Side-chain swaps in a minibinder for an archaeal PUA-like domain

The surface this binder covers runs across helices, strands and loops, mixing aromatic and aliphatic side chains with charged ones. It belongs to an Archaeoglobales target, the rRNA small subunit methyltransferase F RNA-binding PUA-like domain-containing protein. The binder has 65 residues and two helices. Every structure and binding effect here is computed, not measured.

Target sequence: MNYLEILRELYGVEKVNFELKKMGKDRLYAFLKCDKKDELGIKEYHQGVYFGKLEKDGIRLSIEGCYLLRDEIKKNLIEVSYEDAIKWLKGEDLDIPYKGYVVLKWRNYFLGCGKGDGKKIRNYVPKERRII

Starting binder: SLRGLLKMSQKWLKVAVKQYNEAVGRGDSKGILIIPAQLVAVFAKNVKDQKKAIREEEARERRRQ

In silico complex, binder last:
Amino acid sequence: MNYLEILRELYGVEKVNFELKKMGKDRLYAFLKCDKKDELGIKEYHQGVYFGKLEKDGIRLSIEGCYLLRDEIKKNLIEVSYEDAIKWLKGEDLDIPYKGYVVLKWRNYFLGCGKGDGKKIRNYVPKERRII
Amino acid sequence: SLRGLLKMSQKWLKVAVKQYNEAVGRGDSKGILIIPAQLVAVFAKNVKDQKKAIREEEARERRRQ
């Protein structure tokens, strides 16, 4: 499976400096290439960070995935209002008509990835990462 | 390795803390600060968990020797 082609189509990402591996059924992990061997003393890839979930119609990014791609995302990145950012961080769906996968930001803060059904954007913020 | 994962998490924690401190320096309101503070919390939790995992792995290796 060519994950970079999926990222290009969904998010306009042209290149990445990390490797993606599927671990288990549908979880993608990003592995940073070791380009400072002396500093780390290793020759292999670093252990990965959870990047996102592989779905039949795309890749739903984790917040870590959004931060890894923050300078490369050219599509399906929208800025939300302060109020919607707070709703999002509380775990609420957003009443924004949007279709497909979308990365949400407020100012320079990347808030995560949702999926729009055309009427609202569904929230995937894990329970343990929500504000009260 | 677990240390590679820790190094990545420490990088994002540093970014989140810098963003928080910049917001404080601008005089952003308490409500505004909730957003960068949550990002700090997310990445700080990642670092804490990964440091714990490294300590546990090193303890296991020491017992095998």

Each candidate is made from, and compared with, the working design, meaning the best one so far.

1. Binder Ile34, on the second helix, rests against target Ile86 and Ile131. What does lysine in place of Ile34 do to predicted affinity? Result: it reduces it, and isoleucine stays. The candidate cannot be placed reliably on the target, so its contacts are unknown. A charged side chain probably suits these nonpolar neighbours poorly.

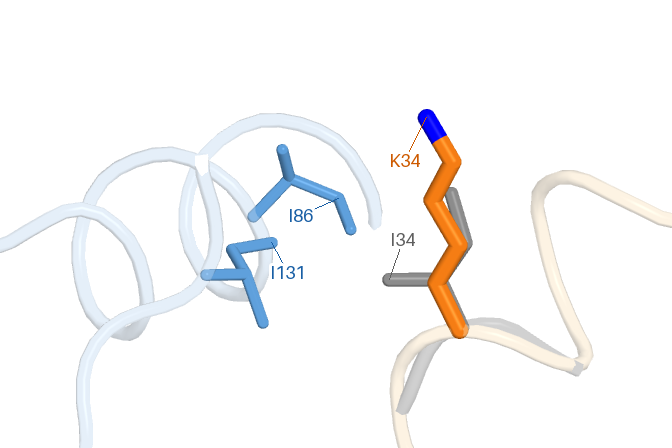
Lysine (orange) in place of binder Ile34 (gray), with target Ile86 and Ile131 (blue). These views use one predicted model apiece and draw its polar contacts as dashes; the discussion ignores those that don't recur across predictions.

2. A turn along, binder Gln38 touches target Leu89 and Ile131 and hydrogen-bonds to the Arg129 backbone. Does tyrosine in place of Gln38 enhance computed affinity? Result: yes, greatly, and this becomes the working design. The tyrosine lies against target Leu89 and Arg129 without that hydrogen bond, while binder Ile35 loses touch with Leu89. The broad ring likely covers this patch better than a flexible amide does.

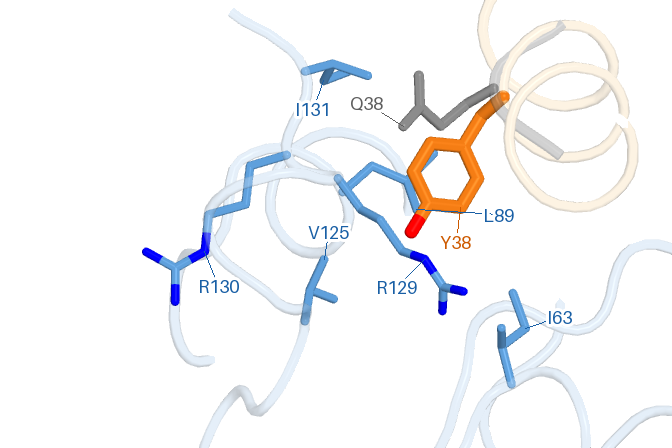
Tyrosine in place of binder Gln38, with target Leu89, Arg129 and Ile131 among the residues drawn.

3. Binder Arg3, on the first helix, has no lasting contact with the target. Does tyrosine in place of Arg3 give the target a stronger predicted partner? Result: no, an equivalent one, and the swap is dropped. Binder Leu2 picks up target Ile42, but the tyrosine finds no steady partner, which may be why little changes.

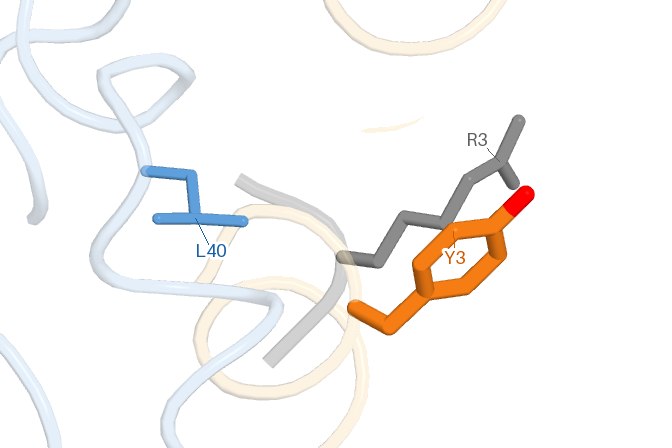
Tyrosine in place of binder Arg3, with target Leu40.

4. Late in the second helix, binder Glu57 only grazes target Ile42. How does serine in place of Glu57 fare in the predictions? Result: about equally, so glutamate stays. Serine makes no regular contact, and there seems to be little here to lose.

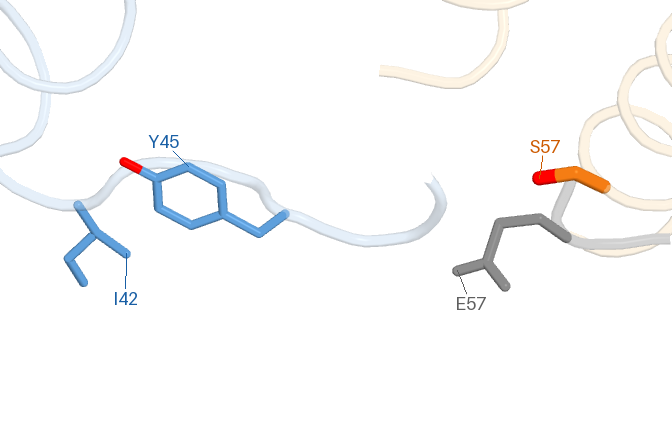
Serine in place of binder Glu57, with target Ile42 and Tyr45.

5. On the second helix, binder Ile32 sits against target Tyr82 and Trp106, and binder Asn46 hydrogen-bonds to target Glu64 and Arg129. What do glutamate in place of Ile32 and tyrosine in place of Asn46 do to modelled affinity? Result: they leave it about the same, and the pair is set aside. The glutamate keeps Trp106 and trades Tyr82 for a salt bridge to target Arg107. The tyrosine gives up asparagine's hydrogen bonds and meets target Val49. Gains and losses may cancel.

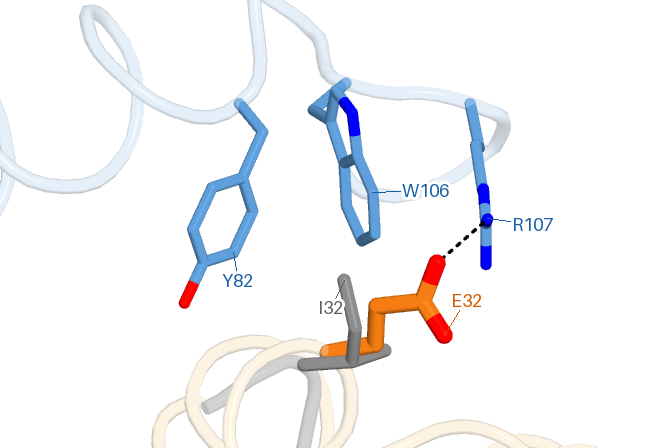
Glutamate in place of binder Ile32, with target Tyr82, Trp106 and Arg107.

6. Binder Ile35, also on the second helix, nestles among target Tyr82, Ile86, Trp106 and Tyr109. Does leucine in place of Ile35 enhance predicted affinity? Result: no, it is sharply diminished, and isoleucine stays. No trustworthy bound structure emerges. The two side chains share size and nonpolar character but branch at different carbons, so this pocket probably selects for shape.

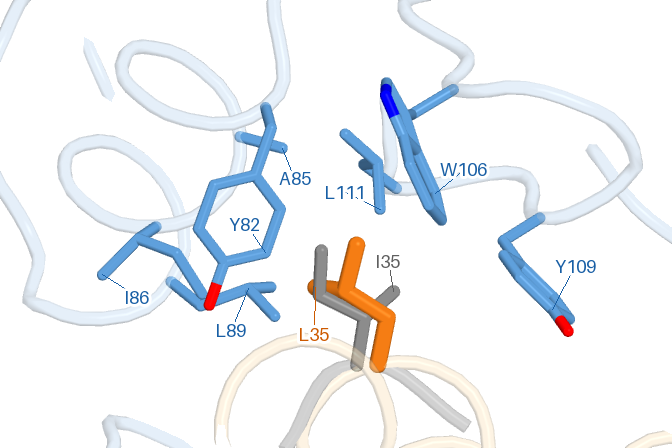
Leucine in place of binder Ile35, with target residues including Tyr82, Ile86, Trp106 and Tyr109.

7. Binder Leu5, early in the first helix, touches target Gly48, while binder Ile32 still meets target Tyr82 and Trp106. Do threonine in place of Leu5 and glutamate in place of Ile32 make a stronger predicted partner? Result: yes, a far stronger one, and both carry forward. Threonine hydrogen-bonds to the backbone of target Gln47 and touches Val49. Glutamate again bridges to target Arg107, and binder Tyr38 bonds to the target's Arg129 backbone. The contrast with candidate 5 suggests that a small hydroxyl side chain suits the target's loop, though neither swap is tested alone.

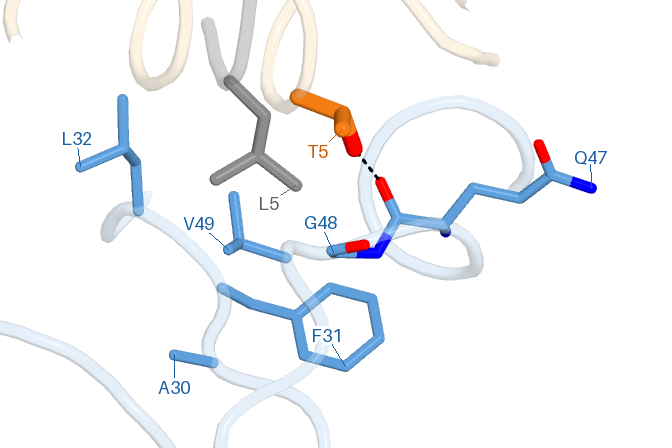
Threonine in place of binder Leu5, with target residues including Gln47, Gly48 and Val49.

8. Midway along the first helix, binder Trp12 leans on target Tyr67, Leu68 and Arg70. How does leucine in place of Trp12 fare in the predictions? Result: better, and it joins the working design. Leucine contacts target Glu64, Tyr67 and Leu68. Binder Met8 now reaches target Phe18, and binder Val15 reaches Tyr67 and Arg70, although the second helix loses some packing. A smaller residue may let the first helix settle closer.

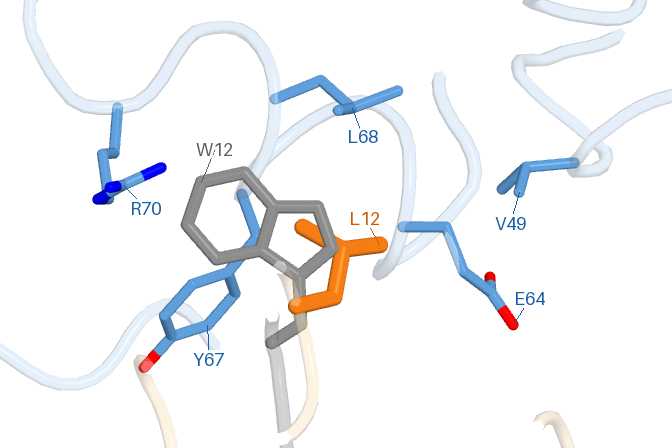
Leucine in place of binder Trp12, with target Glu64, Tyr67, Leu68 and Arg70.

9. Near the binder's C-terminus, Glu61 has no steady target partner. What does phenylalanine in place of Glu61 do to expected affinity? Result: it leaves it essentially alone, and the swap is not kept. The ring reaches target Leu40, but such a peripheral contact apparently adds little.

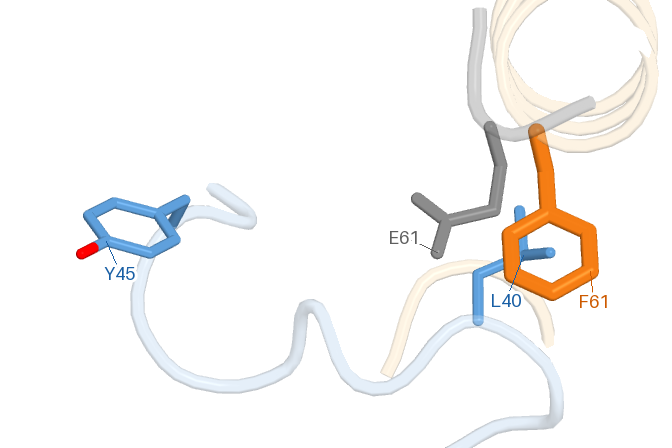
Phenylalanine in place of binder Glu61, with target Leu40 and Tyr45.

10. Binder Val15 touches target Tyr67 and Arg70, and binder Phe43, on the other helix, touches target Glu64 and Tyr67. Do tyrosine in place of Val15 and methionine in place of Phe43 enhance computed affinity? Result: no, it is comparable, and neither is adopted. Both keep the same partners, while binder Gln19 stops packing against Tyr67. This patch seems to accept several shapes.

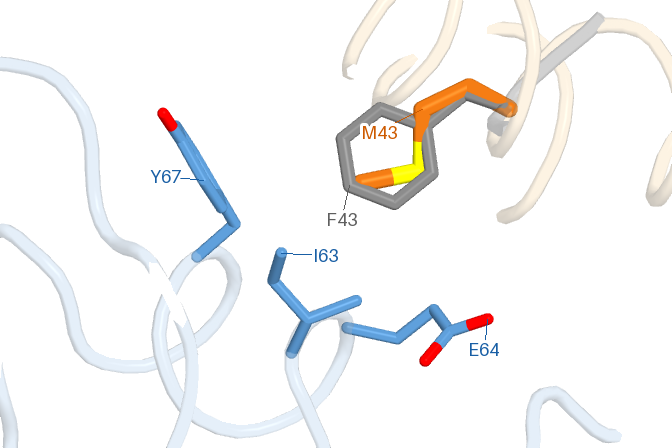
Methionine in place of binder Phe43, with target Ile63, Glu64 and Tyr67.

11. Binder Ser9, on the first helix, just brushes target Val49, while binder Glu32 lies against target Trp106 and pairs with Arg107. Do histidine in place of Ser9 and phenylalanine in place of Glu32 make a stronger modelled partner? Result: yes, and both enter the working design. Histidine rests on Val49, and phenylalanine spans target Tyr82, Trp106 and Arg107 without the salt bridge. Binder Thr5 gains a bond to the target's Gly48 backbone, and binder Ile34 regains target Ile86. Fuller packing is a plausible cause, but the credit cannot be divided.

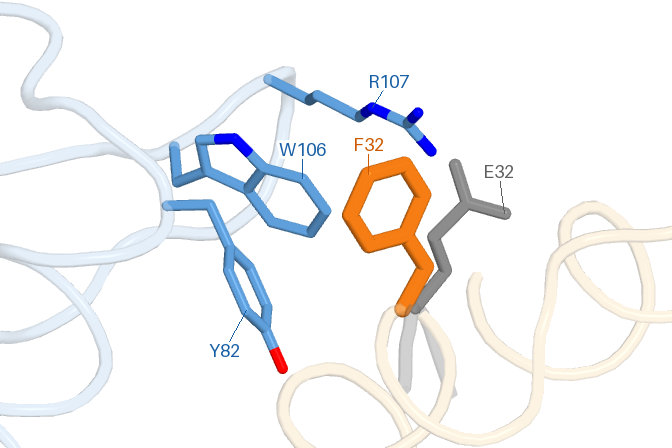
Phenylalanine in place of binder Glu32, with target Tyr82, Trp106 and Arg107.

12. Binder Gly4, on the first helix, scarcely reaches target Leu32 and Asp35, and binder Phe32 covers target Tyr82, Trp106 and Arg107. How do leucine in place of Gly4 and glutamate in place of Phe32 fare in the predictions? Result: about equally, so the working design stands. Leucine meets target Leu32, and glutamate exchanges Tyr82 for the Arg107 salt bridge. The swaps may each be neutral or may offset one another.

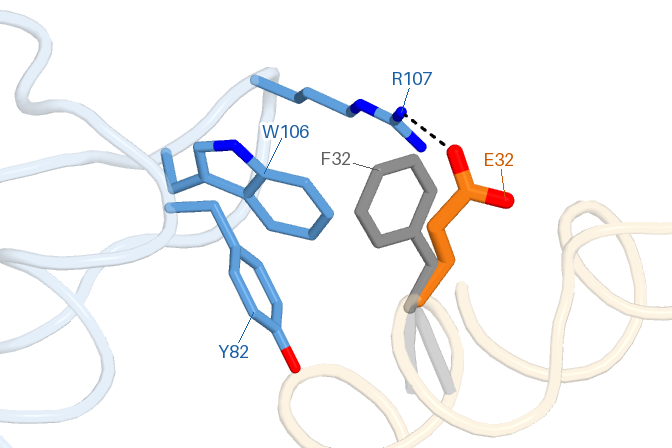
Glutamate in place of binder Phe32, with target Tyr82, Trp106 and Arg107.

13. Binder Gln19, on the first helix, touches target Tyr67 and Tyr109 and hydrogen-bonds to Tyr67 and the Asn108 backbone. Binder Arg60, late in the second, has no stable contact. What do leucine in place of Gln19 and tryptophan in place of Arg60 do to predicted affinity? Result: they leave it much the same, and both are dropped. Leucine keeps only Tyr109, tryptophan finds no partner, and binder Leu39 loses target Ile63. The contacts do not explain why these losses cost so little.

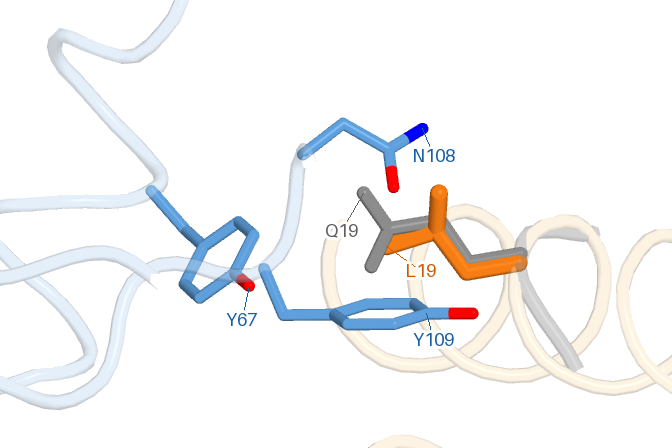
Leucine in place of binder Gln19, with target Tyr67, Asn108 and Tyr109.

14. Binder Leu12 contacts target Glu64, Tyr67 and Leu68, and binder Phe32 contacts target Tyr82, Trp106 and Arg107. Do asparagine in place of Leu12 and glutamate in place of Phe32 enhance modelled affinity? Result: no, it is comparable, and neither carries forward. Asparagine bonds to the Glu64 backbone, and glutamate restores the Arg107 salt bridge. Polar contacts may make up for lost packing, and asparagine, like leucine, avoids tryptophan's bulk.

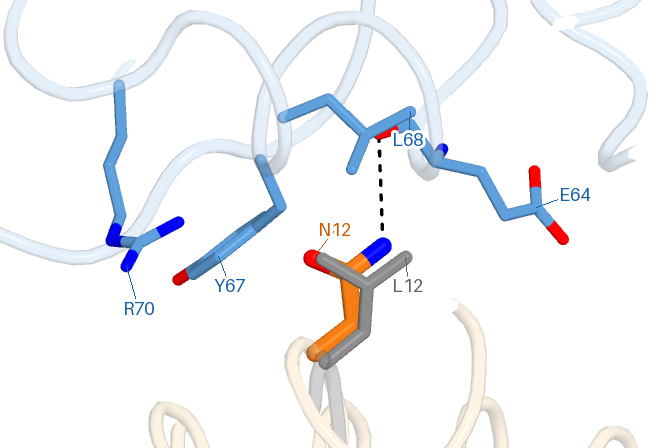
Asparagine in place of binder Leu12, with target Glu64, Tyr67, Leu68 and Arg70.

15. Binder Val15 sits against target Tyr67 and Arg70. Does alanine in place of Val15 give the target a stronger predicted partner? Result: no, an equivalent one, so valine stays. Alanine only skims Arg70. Taken with candidate 10, this suggests that size matters little here.

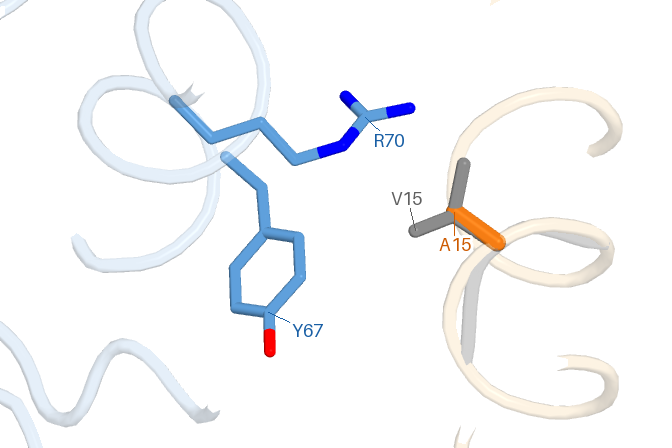
Alanine in place of binder Val15, with target Tyr67 and Arg70.

16. Binder Ile34 now rests on target Ile86. How does valine in place of Ile34 fare in the predictions? Result: about equally, and isoleucine is retained. Valine holds the same contact. Given the outcome with lysine, nonpolar character probably matters more than one extra carbon.

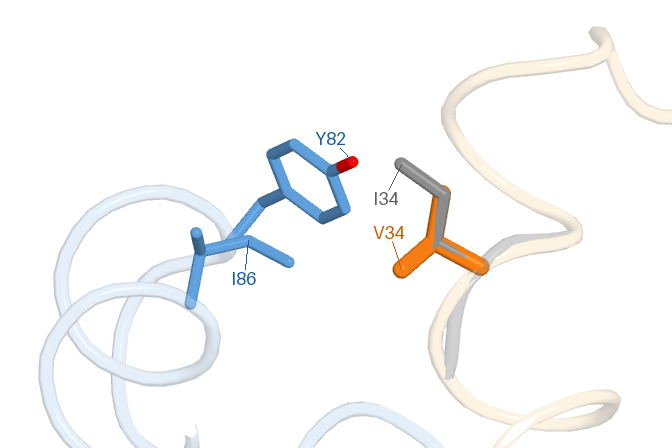
Valine in place of binder Ile34, with target Tyr82 and Ile86.

17. Binder Glu22, on the first helix, lightly touches target Asn108, and binder Val42, on the second, lies against target Arg129. What do lysine in place of Glu22 and isoleucine in place of Val42 do to computed affinity? Result: they leave it about level, and neither is kept. Lysine has no steady partner and isoleucine keeps Arg129, so the interface likely changes little.

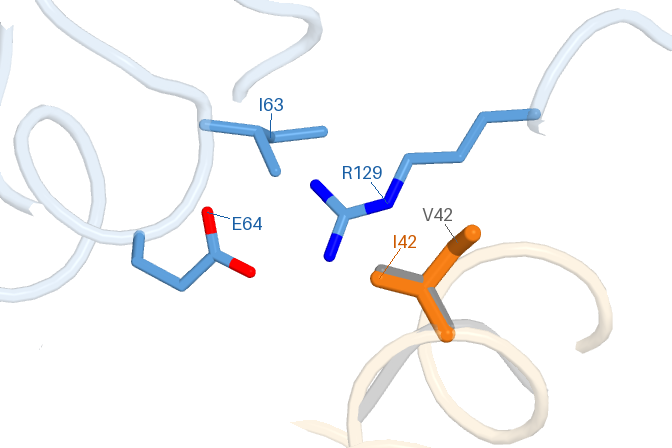
Isoleucine in place of binder Val42, with target Ile63, Glu64 and Arg129.

The best design overall is candidate 11, which ranks far above the start and has a confidently predicted interface. It differs from the start by carrying Thr5, His9, Leu12, Phe32 and Tyr38.

Final binder: SLRGTLKMHQKLLKVAVKQYNEAVGRGDSKGFLIIPAYLVAVFAKNVKDQKKAIREEEARERRRQ

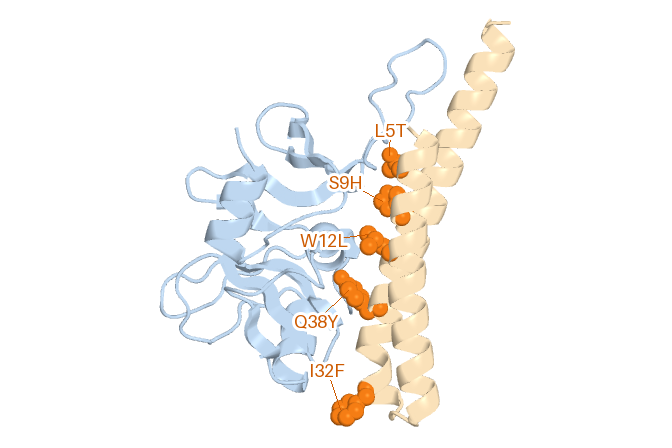
The final complex, with the target pale blue, the binder pale orange and the side chains that differ from the start as orange spheres.

What does this target want from a binder? The predictions favor a closely fitted, largely nonpolar second helix: isoleucine at binder position 35 among target Tyr82, Ile86, Trp106 and Tyr109, isoleucine or valine at 34, and tyrosine at 38 beside target Leu89 and Arg129. Binder position 32 appears to accept either phenylalanine for packing or glutamate for a salt bridge to target Arg107, though each appears only alongside other swaps.

On the first helix, the predictions favor a residue smaller than tryptophan, such as leucine, at position 12. They also favor designs with threonine at 5, bonding to the target's loop backbone, and histidine at 9, against target Val49, with the caution that both come from paired swaps. Changes tried at binder positions 3, 15, 57 and 61 make little predicted difference. The swaps to avoid are lysine at 34 and, above all, the seemingly mild leucine at 35.